Nanobody substitutions at the surface of homoserine O-acetyltransferase

The target was homoserine O-acetyltransferase from Liquorilactobacillus. The modelled binding site consisted mainly of loops, with a few strand and helix residues.

Target sequence: MKQKLLILNLMPNKLETEKQLNYVFKNNNENLEKTYIYLGTHHFKSIQPQSVKERYRSFKEIKFDYYDGLIVTGAPIEHIPFTEVDYWVEFKQLIEWTKKHCKKALLLCWAAQAGMYCIAKVPKRVCKEKLFGIYELTTYTTQHVLLQGMDDNICMPFSRYSTNEAKDLKPEKFNIIANSSIAGPTIIETKDRQFTFITGHPEYETQTLDQEYQRDLSKKRKIKQPVNYYTGCGNKVINTWSGYSQQLFQNWLGTL

Starting binder, a 120-residue nanobody: QVQLVESGGALVQPGGSLRLSCAASGRTISDFVMRWYRQAPGKEREWVAYIFFRDGLTLYEDSVKGRFTISRDDARNTVYLQMNSLKPEDTAVYYCAAQEVTDSEDILYWGQGTQVTVSS

All structures and outcomes were computed, and none was measured experimentally. Numbering runs sequentially along each chain and follows no antibody scheme. Each candidate was compared with the parent sequence, meaning the best design up to that point.

1. The first candidate combined V101E and S104W in CDR3. Binder Val101 had rested against target Thr141 and His144, while Ser104 grazed target Arg193. The variant showed a large loss of predicted affinity. No reliable pose emerged, and the effects of added charge and added bulk could not be separated.

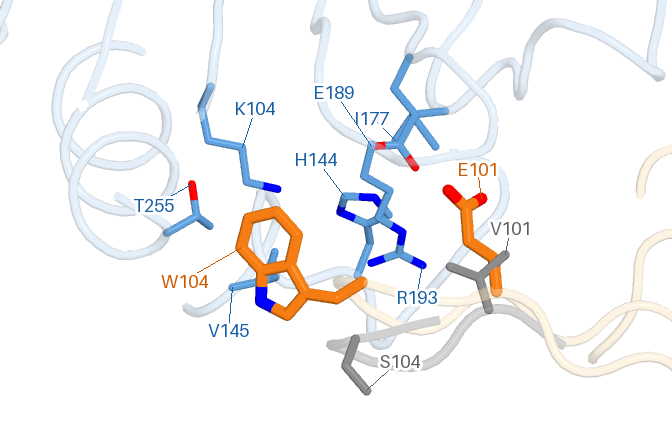
V101E and S104W overlaid on the parent pose near target His144, Val145 and Arg193, with old side chains gray, new ones orange and target residues blue. In every panel, a dashed line is a polar contact in that particular model; some don't hold up in repeat predictions, and the text doesn't count them.

2. D106E lengthened CDR3 Asp106, which had hydrogen-bonded to target Asn175 and formed salt bridges with target Lys191 and Arg193. Introducing it sharply lowered predicted affinity. The binder could not be placed with confidence. Because the charge was preserved, the extra methylene probably fitted poorly in this version of the loop.

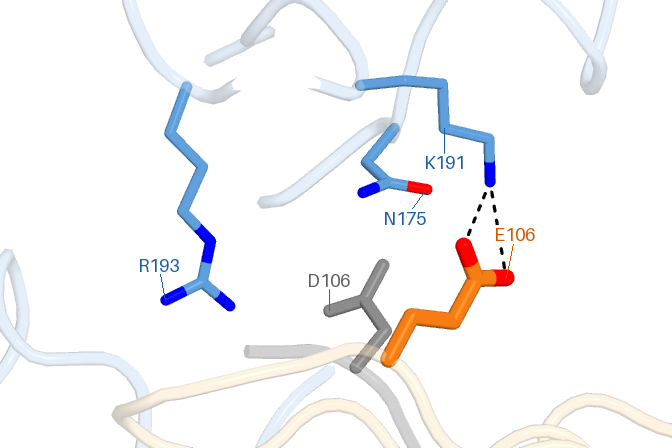
D106E beside target Asn175, Lys191 and Arg193.

3. D103R reversed the charge of CDR3 Asp103, whose backbone had hydrogen-bonded to target Gln143 and Arg193. Predicted binding moved upward, and the substitution was carried forward. Arg103 lost the Gln143 bond, kept the Arg193 bond and lay against target Val145. Its long side chain, the removal of a negative charge, or both may have helped.

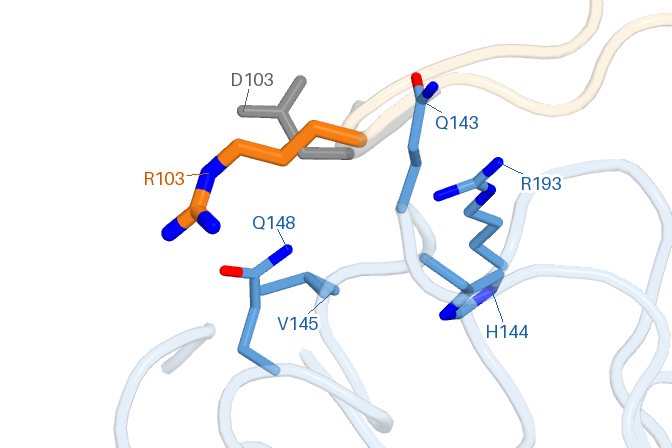
D103R beside target Gln143, Val145 and Arg193.

4. R103S and S104Y replaced binder Arg103, which had contacted target Val145 and Arg193, and Ser104 at the interface edge. This candidate was predicted to bind more loosely. Ser103 hydrogen-bonded to the backbone of target Gln143 but gave up the Val145 packing, and Tyr104 only brushed Arg193. The lost packing may have mattered, although neither substitution was tested alone.

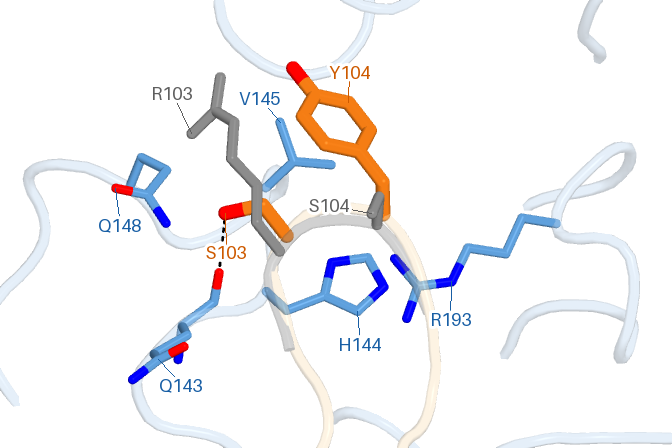
R103S and S104Y beside target Gln143, Val145 and Arg193.

5. T102P replaced CDR3 Thr102, which had made only glancing contact with target Gln143, His144 and Arg193. The substitution was expected to weaken the complex. Pro102 formed a backbone hydrogen bond to Arg193, but binder Arg103 came away from target Val145, suggesting that the rigid ring repositioned its neighbour.

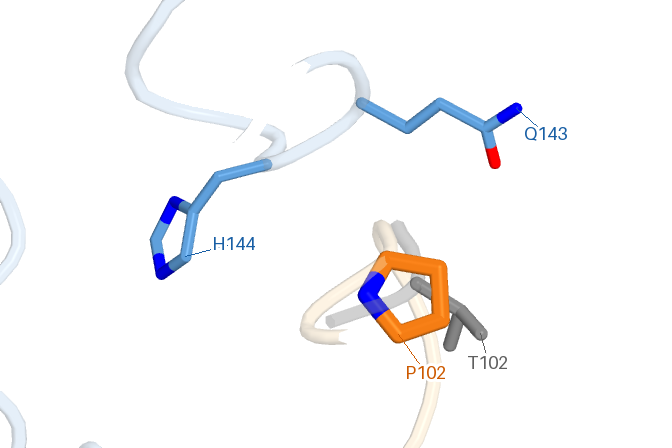
T102P beside target Gln143 and His144.

6. D55R replaced CDR2 Asp55, which had sat against target Thr138 and Tyr140 and hydrogen-bonded to the latter. The result was a large loss of predicted affinity. No dependable pose was obtained. A long, positive side chain presumably could not stand in for a compact hydrogen-bond acceptor.

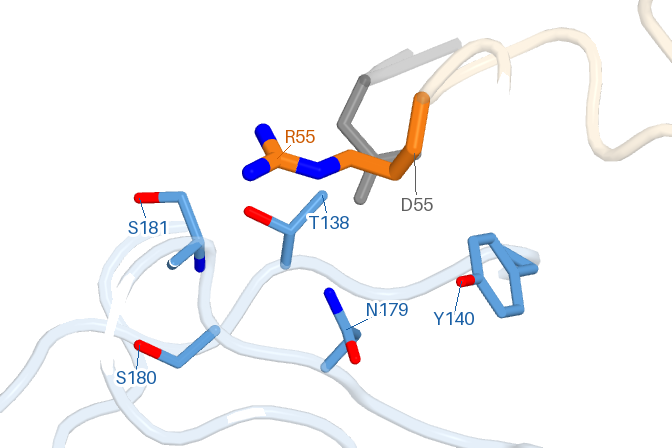
D55R beside target Thr138, Tyr140 and Asn179.

7. R103E put an acid in place of binder Arg103, which had packed against target Val145 and bonded through its backbone to target Arg193. Introducing it greatly lowered modelled affinity. Glu103 kept both contacts and added a hydrogen bond to target Gln148, so the contacts did not explain the result. Arginine had now outranked both acids, suggesting that negative charge was disfavoured here.

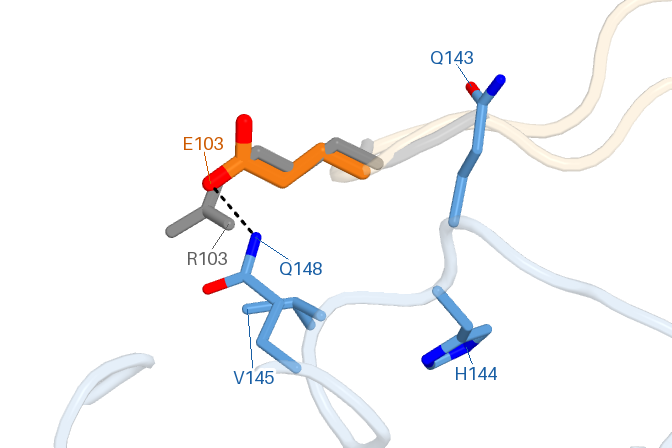
R103E beside target Gln143, Val145 and Gln148.

8. V101L enlarged binder Val101, which had touched target Thr141 and His144. Predicted binding moved strongly upward, and the substitution joined D103R in the parent sequence. Leu101 packed against target Thr141 and Asn175 and made a backbone hydrogen bond to Thr141. Binder Gln99 and Glu100 gained hydrogen bonds to target Asn175 and Gln143, respectively, while binder Asp106 lost its salt bridge to target Arg193. Leucine's longer reach apparently reseated CDR3.

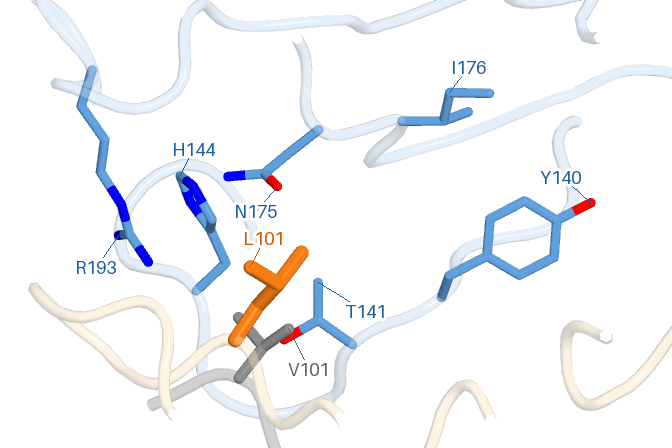
V101L beside target Thr141, His144 and Asn175.

9. F52Y added a hydroxyl to CDR2 Phe52, which had lain against target Tyr140 and Ile176. The candidate was predicted to bind about as tightly as the parent sequence, which was retained. Tyr52 made the same contacts, so the hydroxyl seemed to add little.

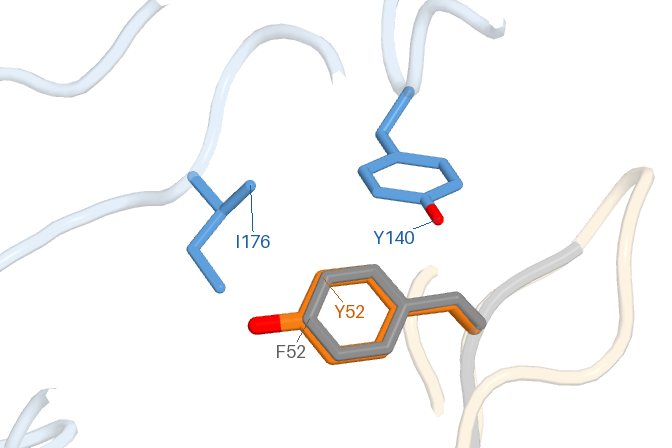
F52Y beside target Tyr140 and Ile176.

10. L101T placed a smaller, polar residue where binder Leu101 had engaged target Thr141 and Asn175. It was expected to weaken the complex considerably. Thr101 touched target Thr141 and His144, as valine had. The hydrogen bonds from binder Gln99 and Glu100 disappeared, and binder Asp106 traded target Lys191 for Arg193 while approaching the like-charged target Glu189. Short, β-branched side chains thus appeared to support a less favourable loop arrangement.

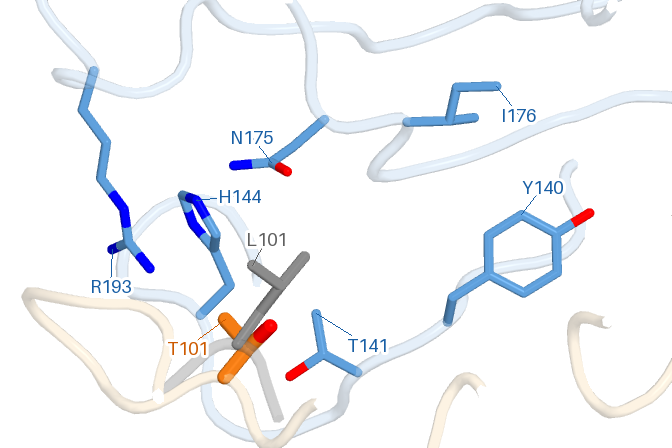
L101T beside target Thr141, His144 and Asn175.

11. L101K and D106L changed the binder leucine lying against target Thr141 and Asn175 and the aspartate paired with target Lys191. The variant suffered a large loss of predicted affinity and had no reliable pose. Placing a charge at a packing position, removing the salt bridge, or both could have been responsible.

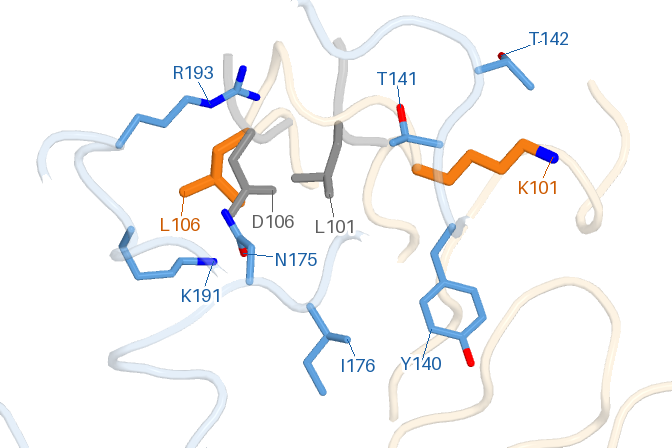
L101K and D106L overlaid on the parent pose near target Thr141, Asn175 and Lys191.

12. D55H and L101Y altered binder Asp55, which had contacted target Thr138 and Tyr140, and Leu101, which had contacted target Thr141 and Asn175. Introducing the pair markedly lowered computed affinity. The pose was too uncertain to assign contacts. Either ring may have been too bulky for its position.

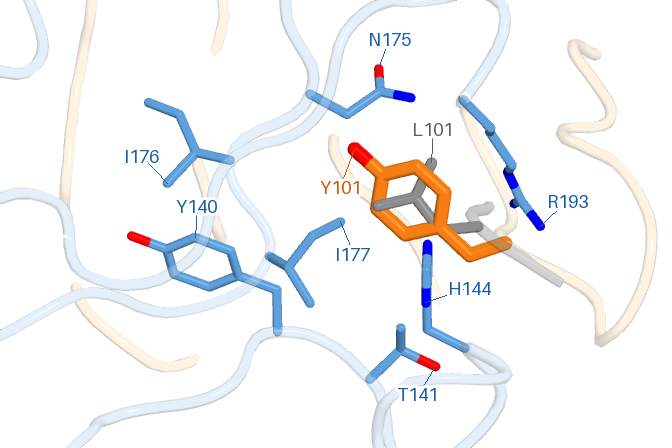
L101Y beside target Tyr140, Thr141 and Asn175.

13. F53H was combined with R103E. CDR2 Phe53 had packed against target Tyr140, and binder Arg103 by now engaged target Gln143, Val145, Gln148 and Arg193. Predicted binding moved steeply downward. His53 stayed against Tyr140 and hydrogen-bonded to its backbone, but Glu103 lost the Val145 and Gln148 contacts. This agreed with candidate 7, although the share due to F53H remained unknown.

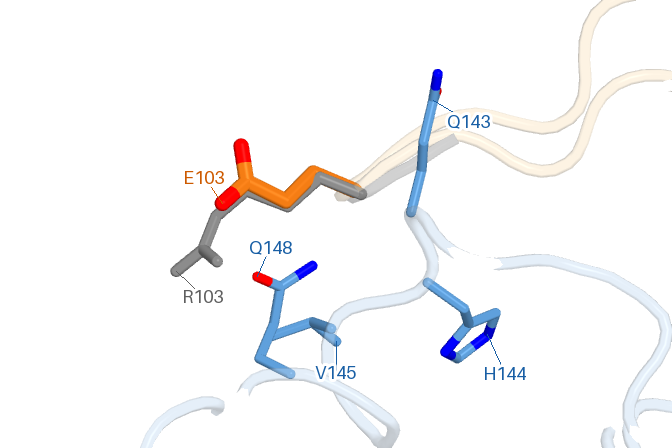
R103E beside target Gln143, His144, Val145 and Gln148.

14. V33N in CDR1 was combined with D106E. Binder Val33 had scarcely reached target Tyr140, and Asp106 had formed a salt bridge with target Lys191. The candidate was predicted to bind more tightly, and both substitutions were kept. Asn33 hydrogen-bonded to the Tyr140 backbone, Glu106 preserved the salt bridge, and binder Phe53 gained contact with target Thr141. In contrast to candidate 2, the reseated CDR3 may have accommodated glutamate, or Asn33 may have offset its cost.

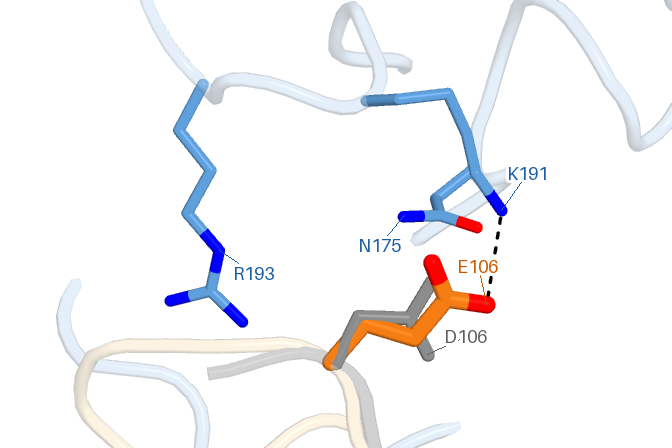
D106E beside target Asn175, Lys191 and Arg193.

15. F53S removed the ring of binder Phe53, which had spanned target Tyr140, Thr141 and Thr142. The substitution was expected to weaken the complex substantially. Ser53 held no stable contact, the pose shifted, and binder Phe52, Gln99 and Glu100 also lost contacts. New hydrogen bonds from binder Ser104 to target Arg193 did not compensate, suggesting that the ring helped position both loops.

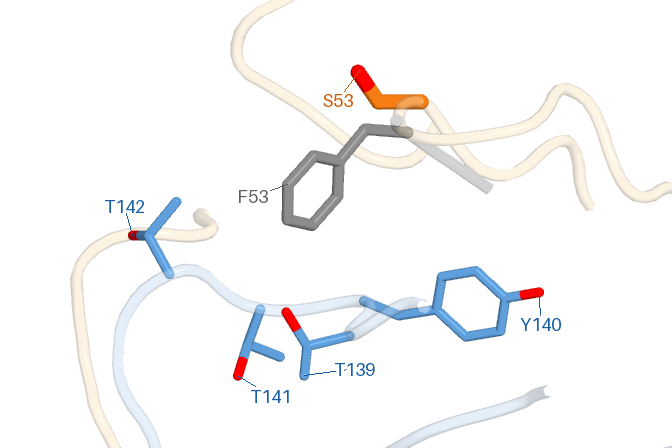
F53S beside target Tyr140, Thr141 and Thr142.

16. F52V and L101T shortened binder Phe52, which had touched target Tyr140 and Ile176, and Leu101, which had touched target Thr141 and Asn175. The variant showed a large loss of predicted affinity, with no trustworthy pose. L101T had been costly alone, so the effect of F52V could not be judged.

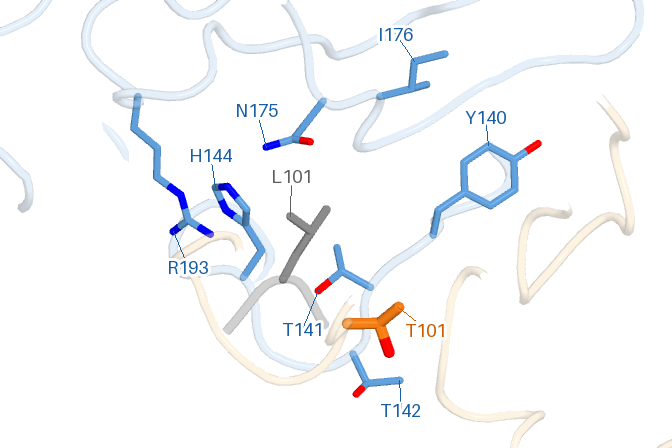
L101T overlaid on the parent pose near target Thr141, His144 and Asn175.

The best design was candidate 14, which carried V33N, V101L, D103R and D106E. It ranked far above the starting binder in predicted binding, and its interface was modelled with confidence.

Final sequence: QVQLVESGGALVQPGGSLRLSCAASGRTISDFNMRWYRQAPGKEREWVAYIFFRDGLTLYEDSVKGRFTISRDDARNTVYLQMNSLKPEDTAVYYCAAQELTRSEEILYWGQGTQVTVSS

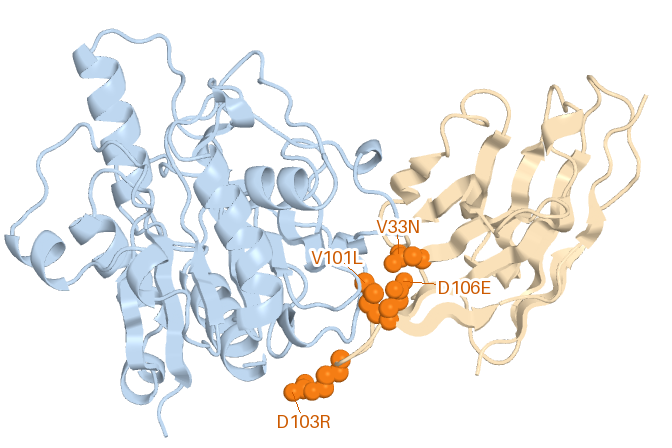
The final complex, with the target pale blue, the binder pale orange and side chains differing from the start shown as orange spheres.

Overall, the predictions favoured a binder that surrounded target Tyr140 with aromatic rings at 52 (phenylalanine or tyrosine) and 53, and a compact hydrogen-bond acceptor, Asp55. In CDR3, they favoured leucine at 101 to reach target Thr141 and Asn175, arginine at 103 against target Val145, and an acid at 106 facing target Lys191. Binder Asn33 and Glu106 were favoured as a pair, with Leu101 and Arg103 already present. The predictions argued against serine at 53, arginine at 55, short β-branched residues at 101, proline at 102 and negative charge at 103.